# Fitting a helical minibinder to a bacterial carboxypeptidase regulatory-like domain

How can a helix grip a surface that mixes aromatic rings, exposed backbone and charges of both signs? Covering it means taking water away from polar groups, which then need new partners. This is the problem posed by our target, a bacterial carboxypeptidase regulatory-like domain-containing protein.

Target sequence: MPAARNALLAAACLLPAFASAGEIYGRVTFAGASVGEGVEVVAACGARAYPPVKTDKTGGYHLVVDETGKCQLTISYQGETASMGIASYEDAAQADVVLEKKDGKLVARRR

Starting binder, 88 residues: NKEAEKILKEFLELAKEIAKEAVKTYSDPEELKKFLRGLLRDVHLIKFLYDRAVNAGEKGEERTEELRRKARRIIEKHRKKIEKKKKQ

Co-folded model of the target and the binder:
Amino acid sequence: MPAARNALLAAACLLPAFASAGEIYGRVTFAGASVGEGVEVVAACGARAYPPVKTDKTGGYHLVVDETGKCQLTISYQGETASMGIASYEDAAQADVVLEKKDGKLVARRR
Amino acid sequence: NKEAEKILKEFLELAKEIAKEAVKTYSDPEELKKFLRGLLRDVHLIKFLYDRAVNAGEKGEERTEELRRKARRIIEKHRKKIEKKKKQ
């Protein structure tokens, strides 16, 4: 790996940049009830997908994404998936998710 | 459970101090409002993480340590924003 590329990037790094970590959190429900523990939630922002997390016993989830802007939240529930749009902010963003069955398909909407 | 409660109480006191300092630091009302809105969003996150910690059962200790680390990082973040503004 050529050190010259790292030297050019090092000059750009003389101005330390603190990566902004966006927080997205909330609770997931289905048919008015908590989904409970173990439901997978994934955020993708632009071309980057972040590591999945799972809901806790209250149906709560907490994601860290290190960018701001438009993201897609994908929830995997009982062998099906549903997605919805969400914004990541410099500060925390609450996104409670309502899962529903519509015409036999799992859909997600923000509370 | 008692440790998570101590963390939350300390965080709320520190967040209150930060808000008071922001009032002294931001002369533009719109900038102050933007700062306080961001701080409030993070206060809601900490309350959510507190709730997760007290309802975590066997994972209570782990969730409490995560709460502690996040609360400290959030306080540091907002303090740095105020320090940066003071330099302008």

The binder's second helix lies across the target's strand residues E23, Y25, R27, D56 and H62, while its third helix reaches the acidic loop at E90 and D91. Every structure and outcome here is a computational prediction, with no assay behind it. Each step mutates the incumbent, the best design so far, and is judged against it.

## Step 1: R52E

Binder R52, on helix 2, rests against target D56 and forms a salt bridge with it. On this prediction, R52E would make binding much weaker. No reliable pose emerges, plausibly because an attractive charge pair becomes two repelling carboxylates.

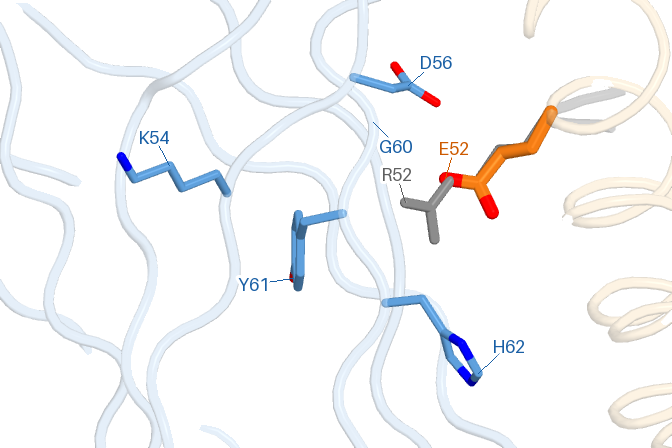
R52E near target K54, D56 and H62, with the old side chain gray, the new one orange and target residues blue. These views use one predicted model apiece and draw its polar contacts as dashes; some don't hold up in repeat predictions, and the text doesn't count them.

## Step 2: D51W and R52Y

Binder D51 pairs with target R27, and its neighbor R52 with target D56. My guess from the model is that D51W with R52Y greatly weakens binding. The variant cannot be placed with confidence. Tyrosine lacks the charge that suits D56, and tryptophan adds considerable bulk, but their effects cannot be separated.

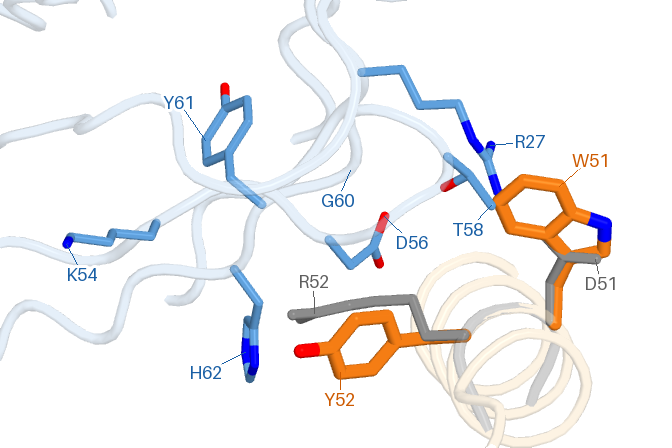
D51W and R52Y laid onto the earlier pose, with target R27, D56 and H62.

## Step 3: L45R and F48Y

On helix 2, L45 touches target E23, Y25 and A92, while F48 covers target Y25, G26, R27, G60 and Y61. The binder with L45R and F48Y is expected to bind far less avidly than the incumbent. Its docking is uncertain. Both mutations put polar groups into a hydrophobic contact, and either could be costly to bury.

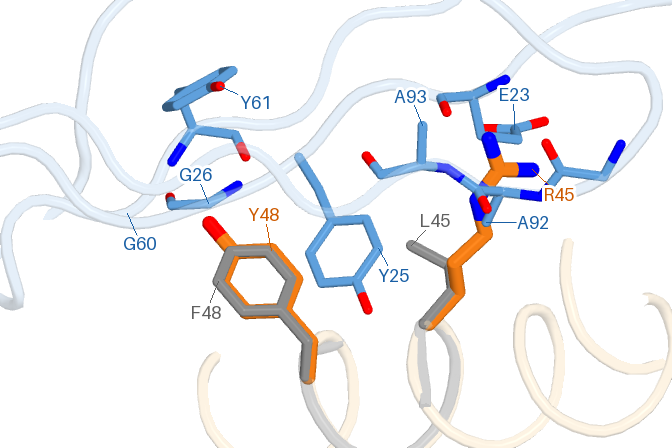
L45R and F48Y laid onto the earlier pose, with target E23, Y25, G60 and Y61.

## Step 4: R41F and K70N

Binder R41, on helix 2, leans on target Y89 and D91. K70, on helix 3, lies against target E23 in a salt bridge. The predicted affinity with R41F and K70N trails the incumbent's by a wide margin. There is no dependable pose to inspect. Phenylalanine may be a poor neighbor for the acidic loop, though neither mutation is isolated.

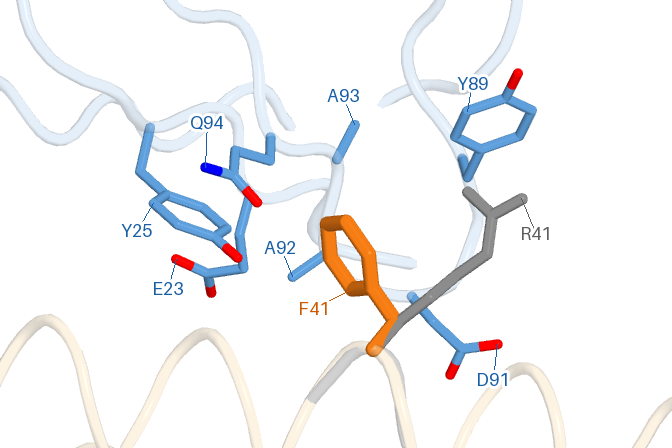
R41F laid onto the earlier pose, with target Y89, D91 and A92.

## Step 5: D42E and A56Y

Binder D42 hydrogen-bonds to the backbone of target A92, close to the like charge of target D91. Binder A56, also on helix 2, grazes target K57. In the computation, D42E with A56Y appears to compromise binding severely.

E42 presses against D91 without the backbone bond, and Y56 meets target D56 and K57. Binder R41 trades its packing on Y89 and D91 for a salt bridge to D91. The new contacts apparently fail to repay the losses.

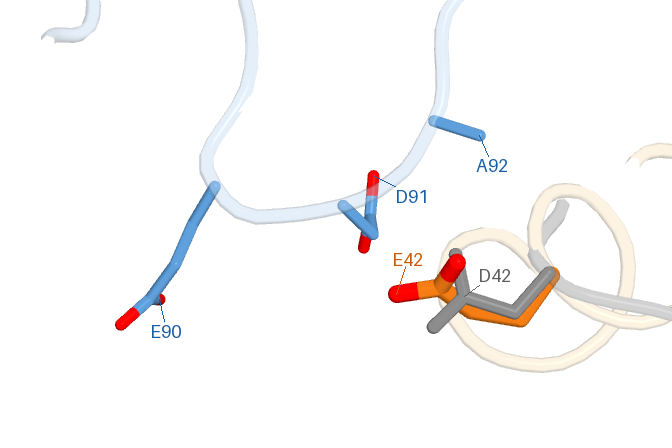
D42E beside target E90, D91 and A92.

## Step 6: L49K and K77H

Binder L49, on helix 2, rests on target H62. K77, on helix 3, bonds to the backbone of target E90 and pairs with target D91. L49K with K77H is predicted to leave the binder far less able to bind.

K49 gains a salt bridge to E23 and a hydrogen bond to H62, but H77 finds no lasting partner, and binder D42 loses A92. Histidine, shorter and mostly neutral, may be unable to hold the loop, although K49 could share the blame.

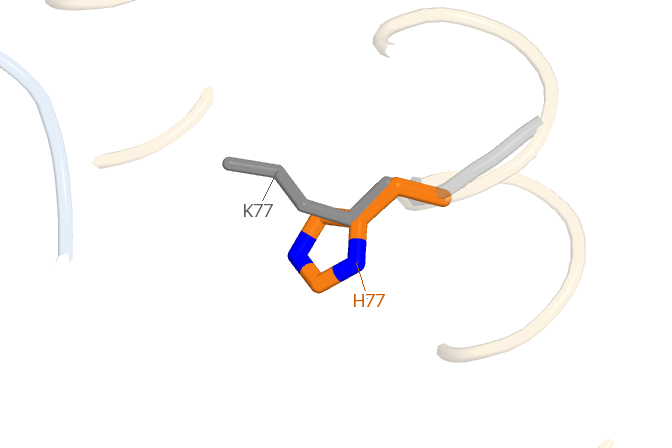
K77H with the old binder laid onto the new pose, and no target residue near enough to draw.

## Step 7: K77G

Here K77, with its bonds to target E90 and D91, is mutated alone. On this prediction, K77G would make binding much weaker. G77 has no stable contact, binder D42 releases target A92, and binder K81 loses its salt bridge to E90. The lysine seems to secure the loop for its neighbors, and glycine may also loosen the helix.

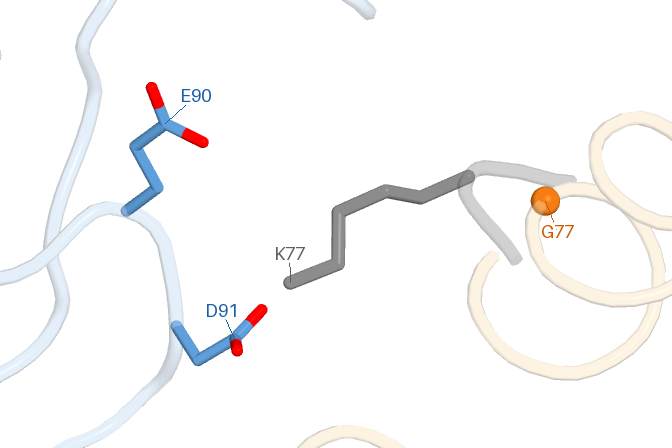
K77G opposite target E90 and D91.

## Step 8: K77F

Now an aromatic ring replaces the lysine that holds target E90 and D91. My reading of the model is that K77F weakens binding.

F77 settles on target F18 and A19. Binder K70 and I74 also reach A19, and binder D42 bonds to target S20 instead of A92. This alternative contact may explain why the penalty is smaller than with glycine, yet it does not appear to replace the grip on the loop.

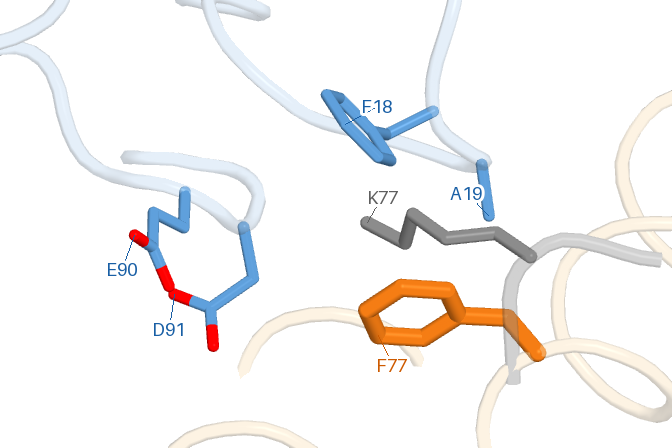
K77F with target F18, A19, E90 and D91.

## Step 9: L45W and K70R

Binder L45 sits among target E23, Y25 and A92, and binder K70 pairs with E23. With L45W and K70R, the binder is expected to bind far less avidly than the incumbent.

W45 touches Y25, H62 and A92 and makes a backbone hydrogen bond with Y25, while R70 keeps the salt bridge. However, binder R41 loses its packing and D42 its bond to A92. The large indole may push the helix off the loop, though R70 could contribute.

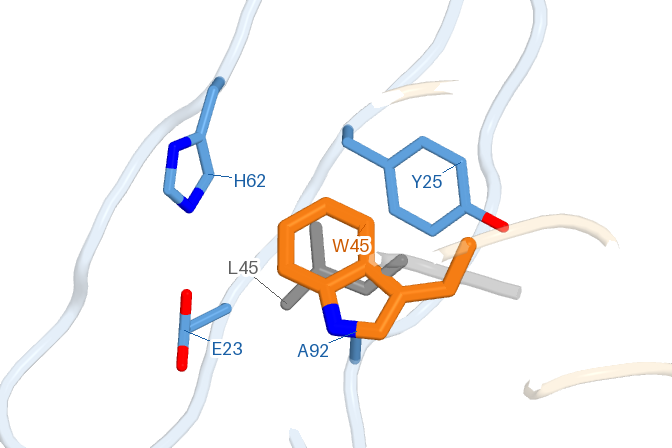
L45W among target E23, Y25, H62 and A92.

## Step 10: D42E

This mutation, now alone, lengthens the binder acid that bonds to the backbone of target A92. The computed affinity with D42E trails the incumbent's. E42 loses that bond and stays near target D91, which no longer pairs with binder K81. An extra methylene probably spoils the hydrogen-bond geometry while retaining the repulsion.

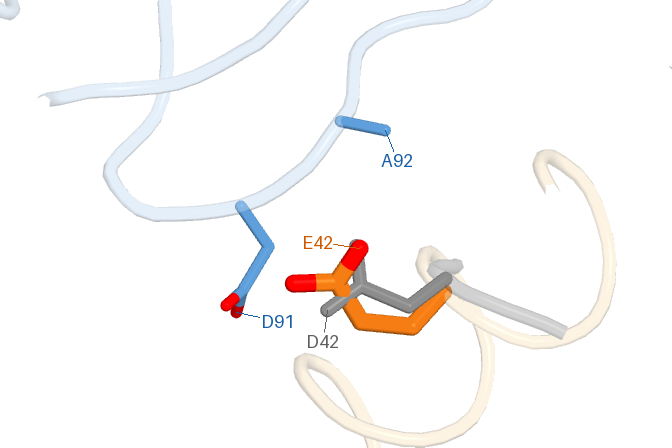
D42E beside target D91 and A92.

## Step 11: R52N

Binder R52, the partner of target D56, becomes short and neutral. In the computation, R52N appears to compromise binding badly. N52 hydrogen-bonds to target R27, which loses its salt bridge with binder D51. Binder F48 also leaves Y61, and L49 leaves H62. Since even a neutral replacement fares poorly, arginine's charge and reach both seem useful.

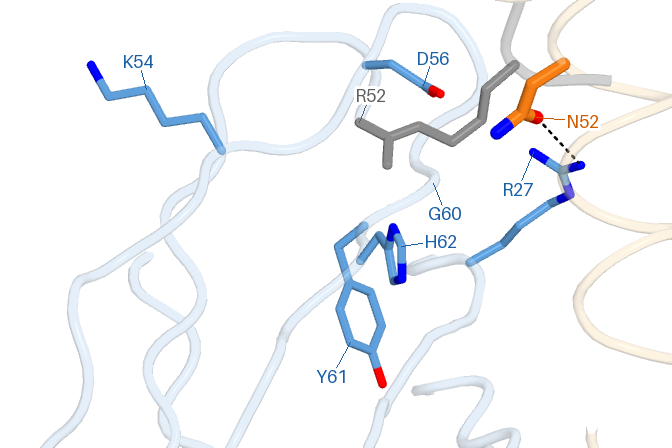
R52N with target R27, D56 and H62.

## Step 12: L45H

An imidazole replaces the binder leucine that touches target E23, Y25 and A92. L45H is predicted to leave the binder much less able to bind. No trustworthy pose results. A flat, polar ring probably fills this space less well than leucine and costs more to strip of water.

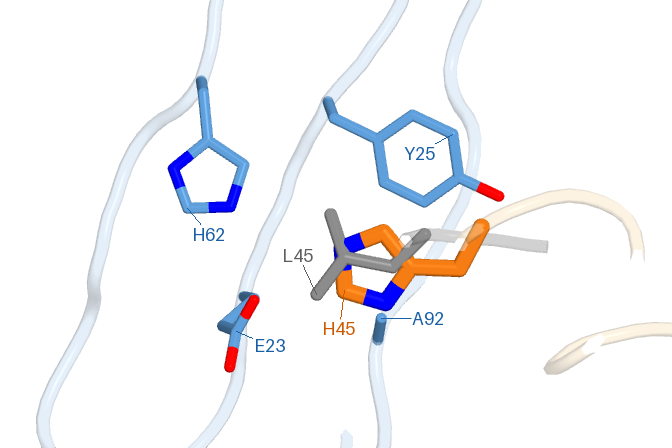
L45H among target E23, Y25, H62 and A92.

## Step 13: L49V

This mutation shortens the binder side chain resting on target H62. On this prediction, L49V would make binding far weaker. V49 makes no persistent contact, and binder K70 stops packing against target E23. Valine is probably too short, and its branching next to the backbone suits a helix less well.

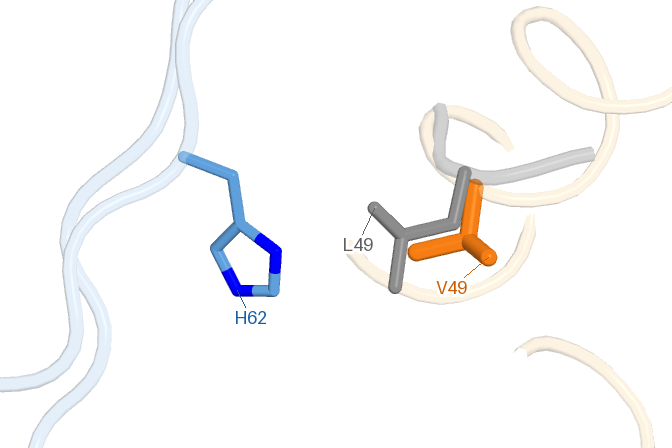
L49V opposite target H62.

## Step 14: L45H and R73V

Binder L45 contacts target E23, Y25 and A92, whereas R73, on helix 3, has no regular partner on the target. My guess from the model is that L45H with R73V sharply weakens binding. The pose is again unresolved. L45H behaves this way alone, so we learn little about R73V beyond its offering no rescue.

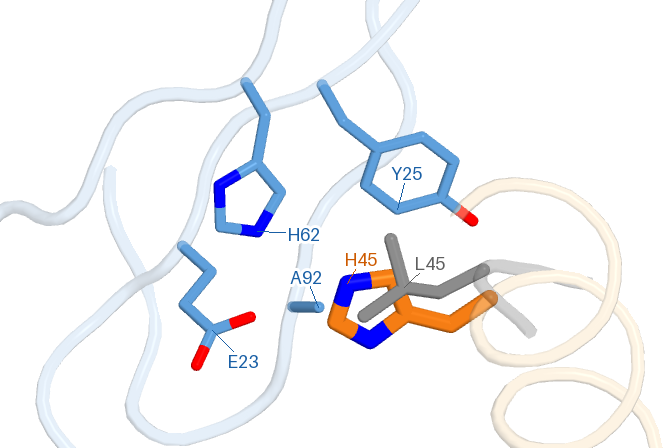
L45H with target E23, Y25, H62 and A92.

## Step 15: N55H

Binder N55, on helix 2, lies against target T58. The binder with N55H is expected to bind less avidly than the incumbent. H55 only brushes target K57, and binder R52 no longer packs against D56. The larger ring may fit this edge of the site less neatly.

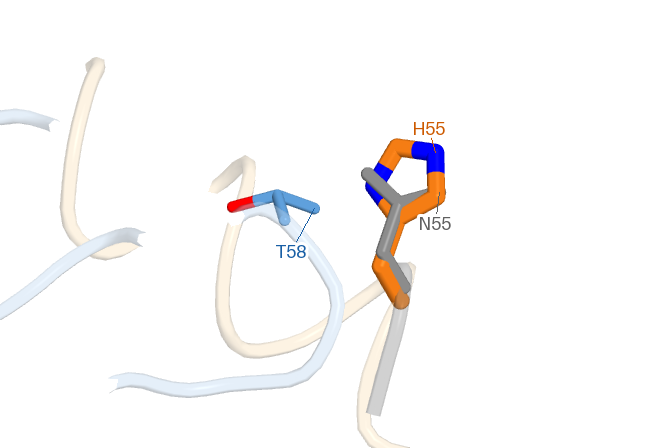
N55H beside target T58.

## Step 16: L49I

The binder leucine on target H62 is exchanged for its isomer. The predicted affinity with L49I falls below the incumbent's. I49 hardly reaches H62, although binder L45 now touches it and R41 meets target A92. Isoleucine does less harm than valine, suggesting that both reach and branching matter here.

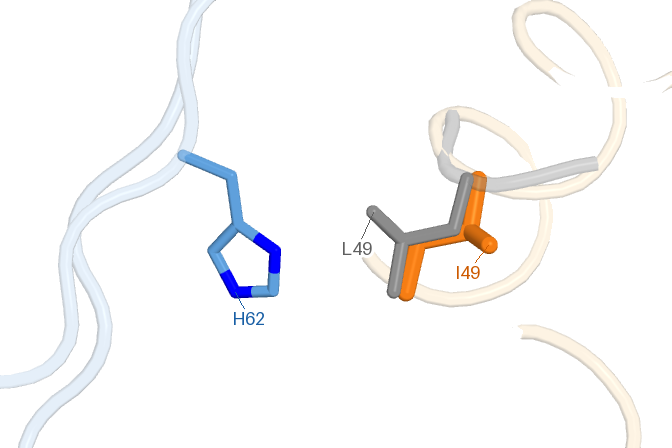
L49I opposite target H62.

## Step 17: D51E and K80R

Binder D51 forms a salt bridge with target R27, and K80, on helix 3, just grazes target F18. In the computation, D51E with K80R appears to boost binding greatly. Both are carried forward in the new incumbent.

E51 now only skims R27, and R80 has no consistent contact, so the contacts do not explain the gain. Glutamate generally favors helices more than aspartate does, which might help, but neither mutation can be credited alone.

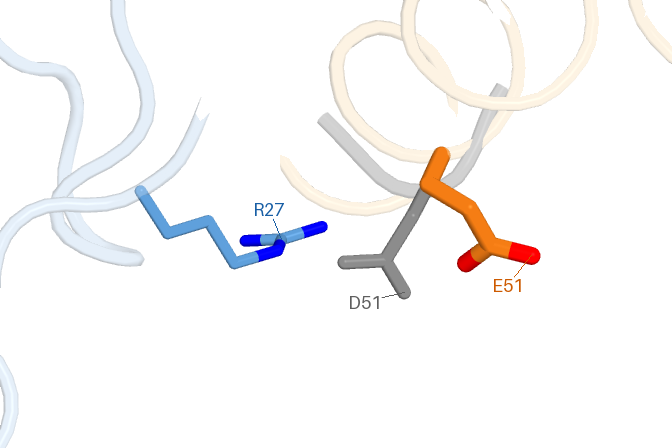
D51E beside target R27.

## Step 18: K70A

In the new incumbent, binder K70 still lies against target E23 in a salt bridge. K70A is predicted to leave the binder better able to bind, and it is kept.

A70 has no steady contact, but the pose shifts. Binder R73 takes over the salt bridge to E23, binder E66 settles on target H62, and binder R41 leaves Y89. Removing the long lysine may let helix 3 seat itself more favorably.

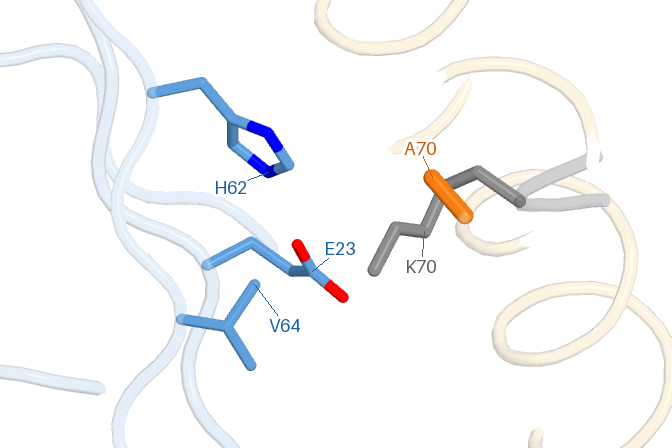
K70A with target E23, H62 and V64.

## The resulting design

The best design overall carries D51E, K70A and K80R. Its interface is modelled with confidence, and it is predicted to bind far better than the starting binder.

Final sequence: NKEAEKILKEFLELAKEIAKEAVKTYSDPEELKKFLRGLLRDVHLIKFLYERAVNAGEKGEERTEELRRAARRIIEKHRRKIEKKKKQ

In this model, binder R80 rests on target F18, R73 also touches target V64, and E66 hydrogen-bonds to target H62.

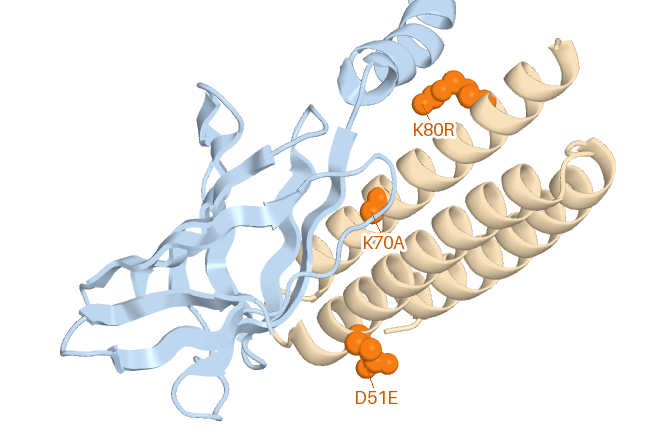
The whole final complex, target pale blue and binder pale orange, with side chains that differ from the start as orange spheres.

## What this target wants

The predictions favor a hydrophobic center on binder helix 2: leucine at 45 against target Y25 and A92, leucine at 49 against H62, and phenylalanine at 48 over Y25, G26, G60 and Y61. F48 is only mutated in a pair, so its requirements are less certain.

Around that center, they favor positive side chains that reach the target's acids: binder R52 for D56, K77 and K81 for E90 and D91, and R73 for E23. Binder position 42 suits a short aspartate bonded to the A92 backbone, and 55 prefers asparagine to histidine. Alanine is favored over lysine at 70, while E51 and R80 are supported only together.

The predictions argue against polar or bulky replacements at 45, valine or isoleucine at 49, glutamate at 42, and removing the positive charge at 52 or 77. Judge each salt bridge in context, because the contacts from 51 to target R27 and from 70 to target E23 fade while predicted binding improves.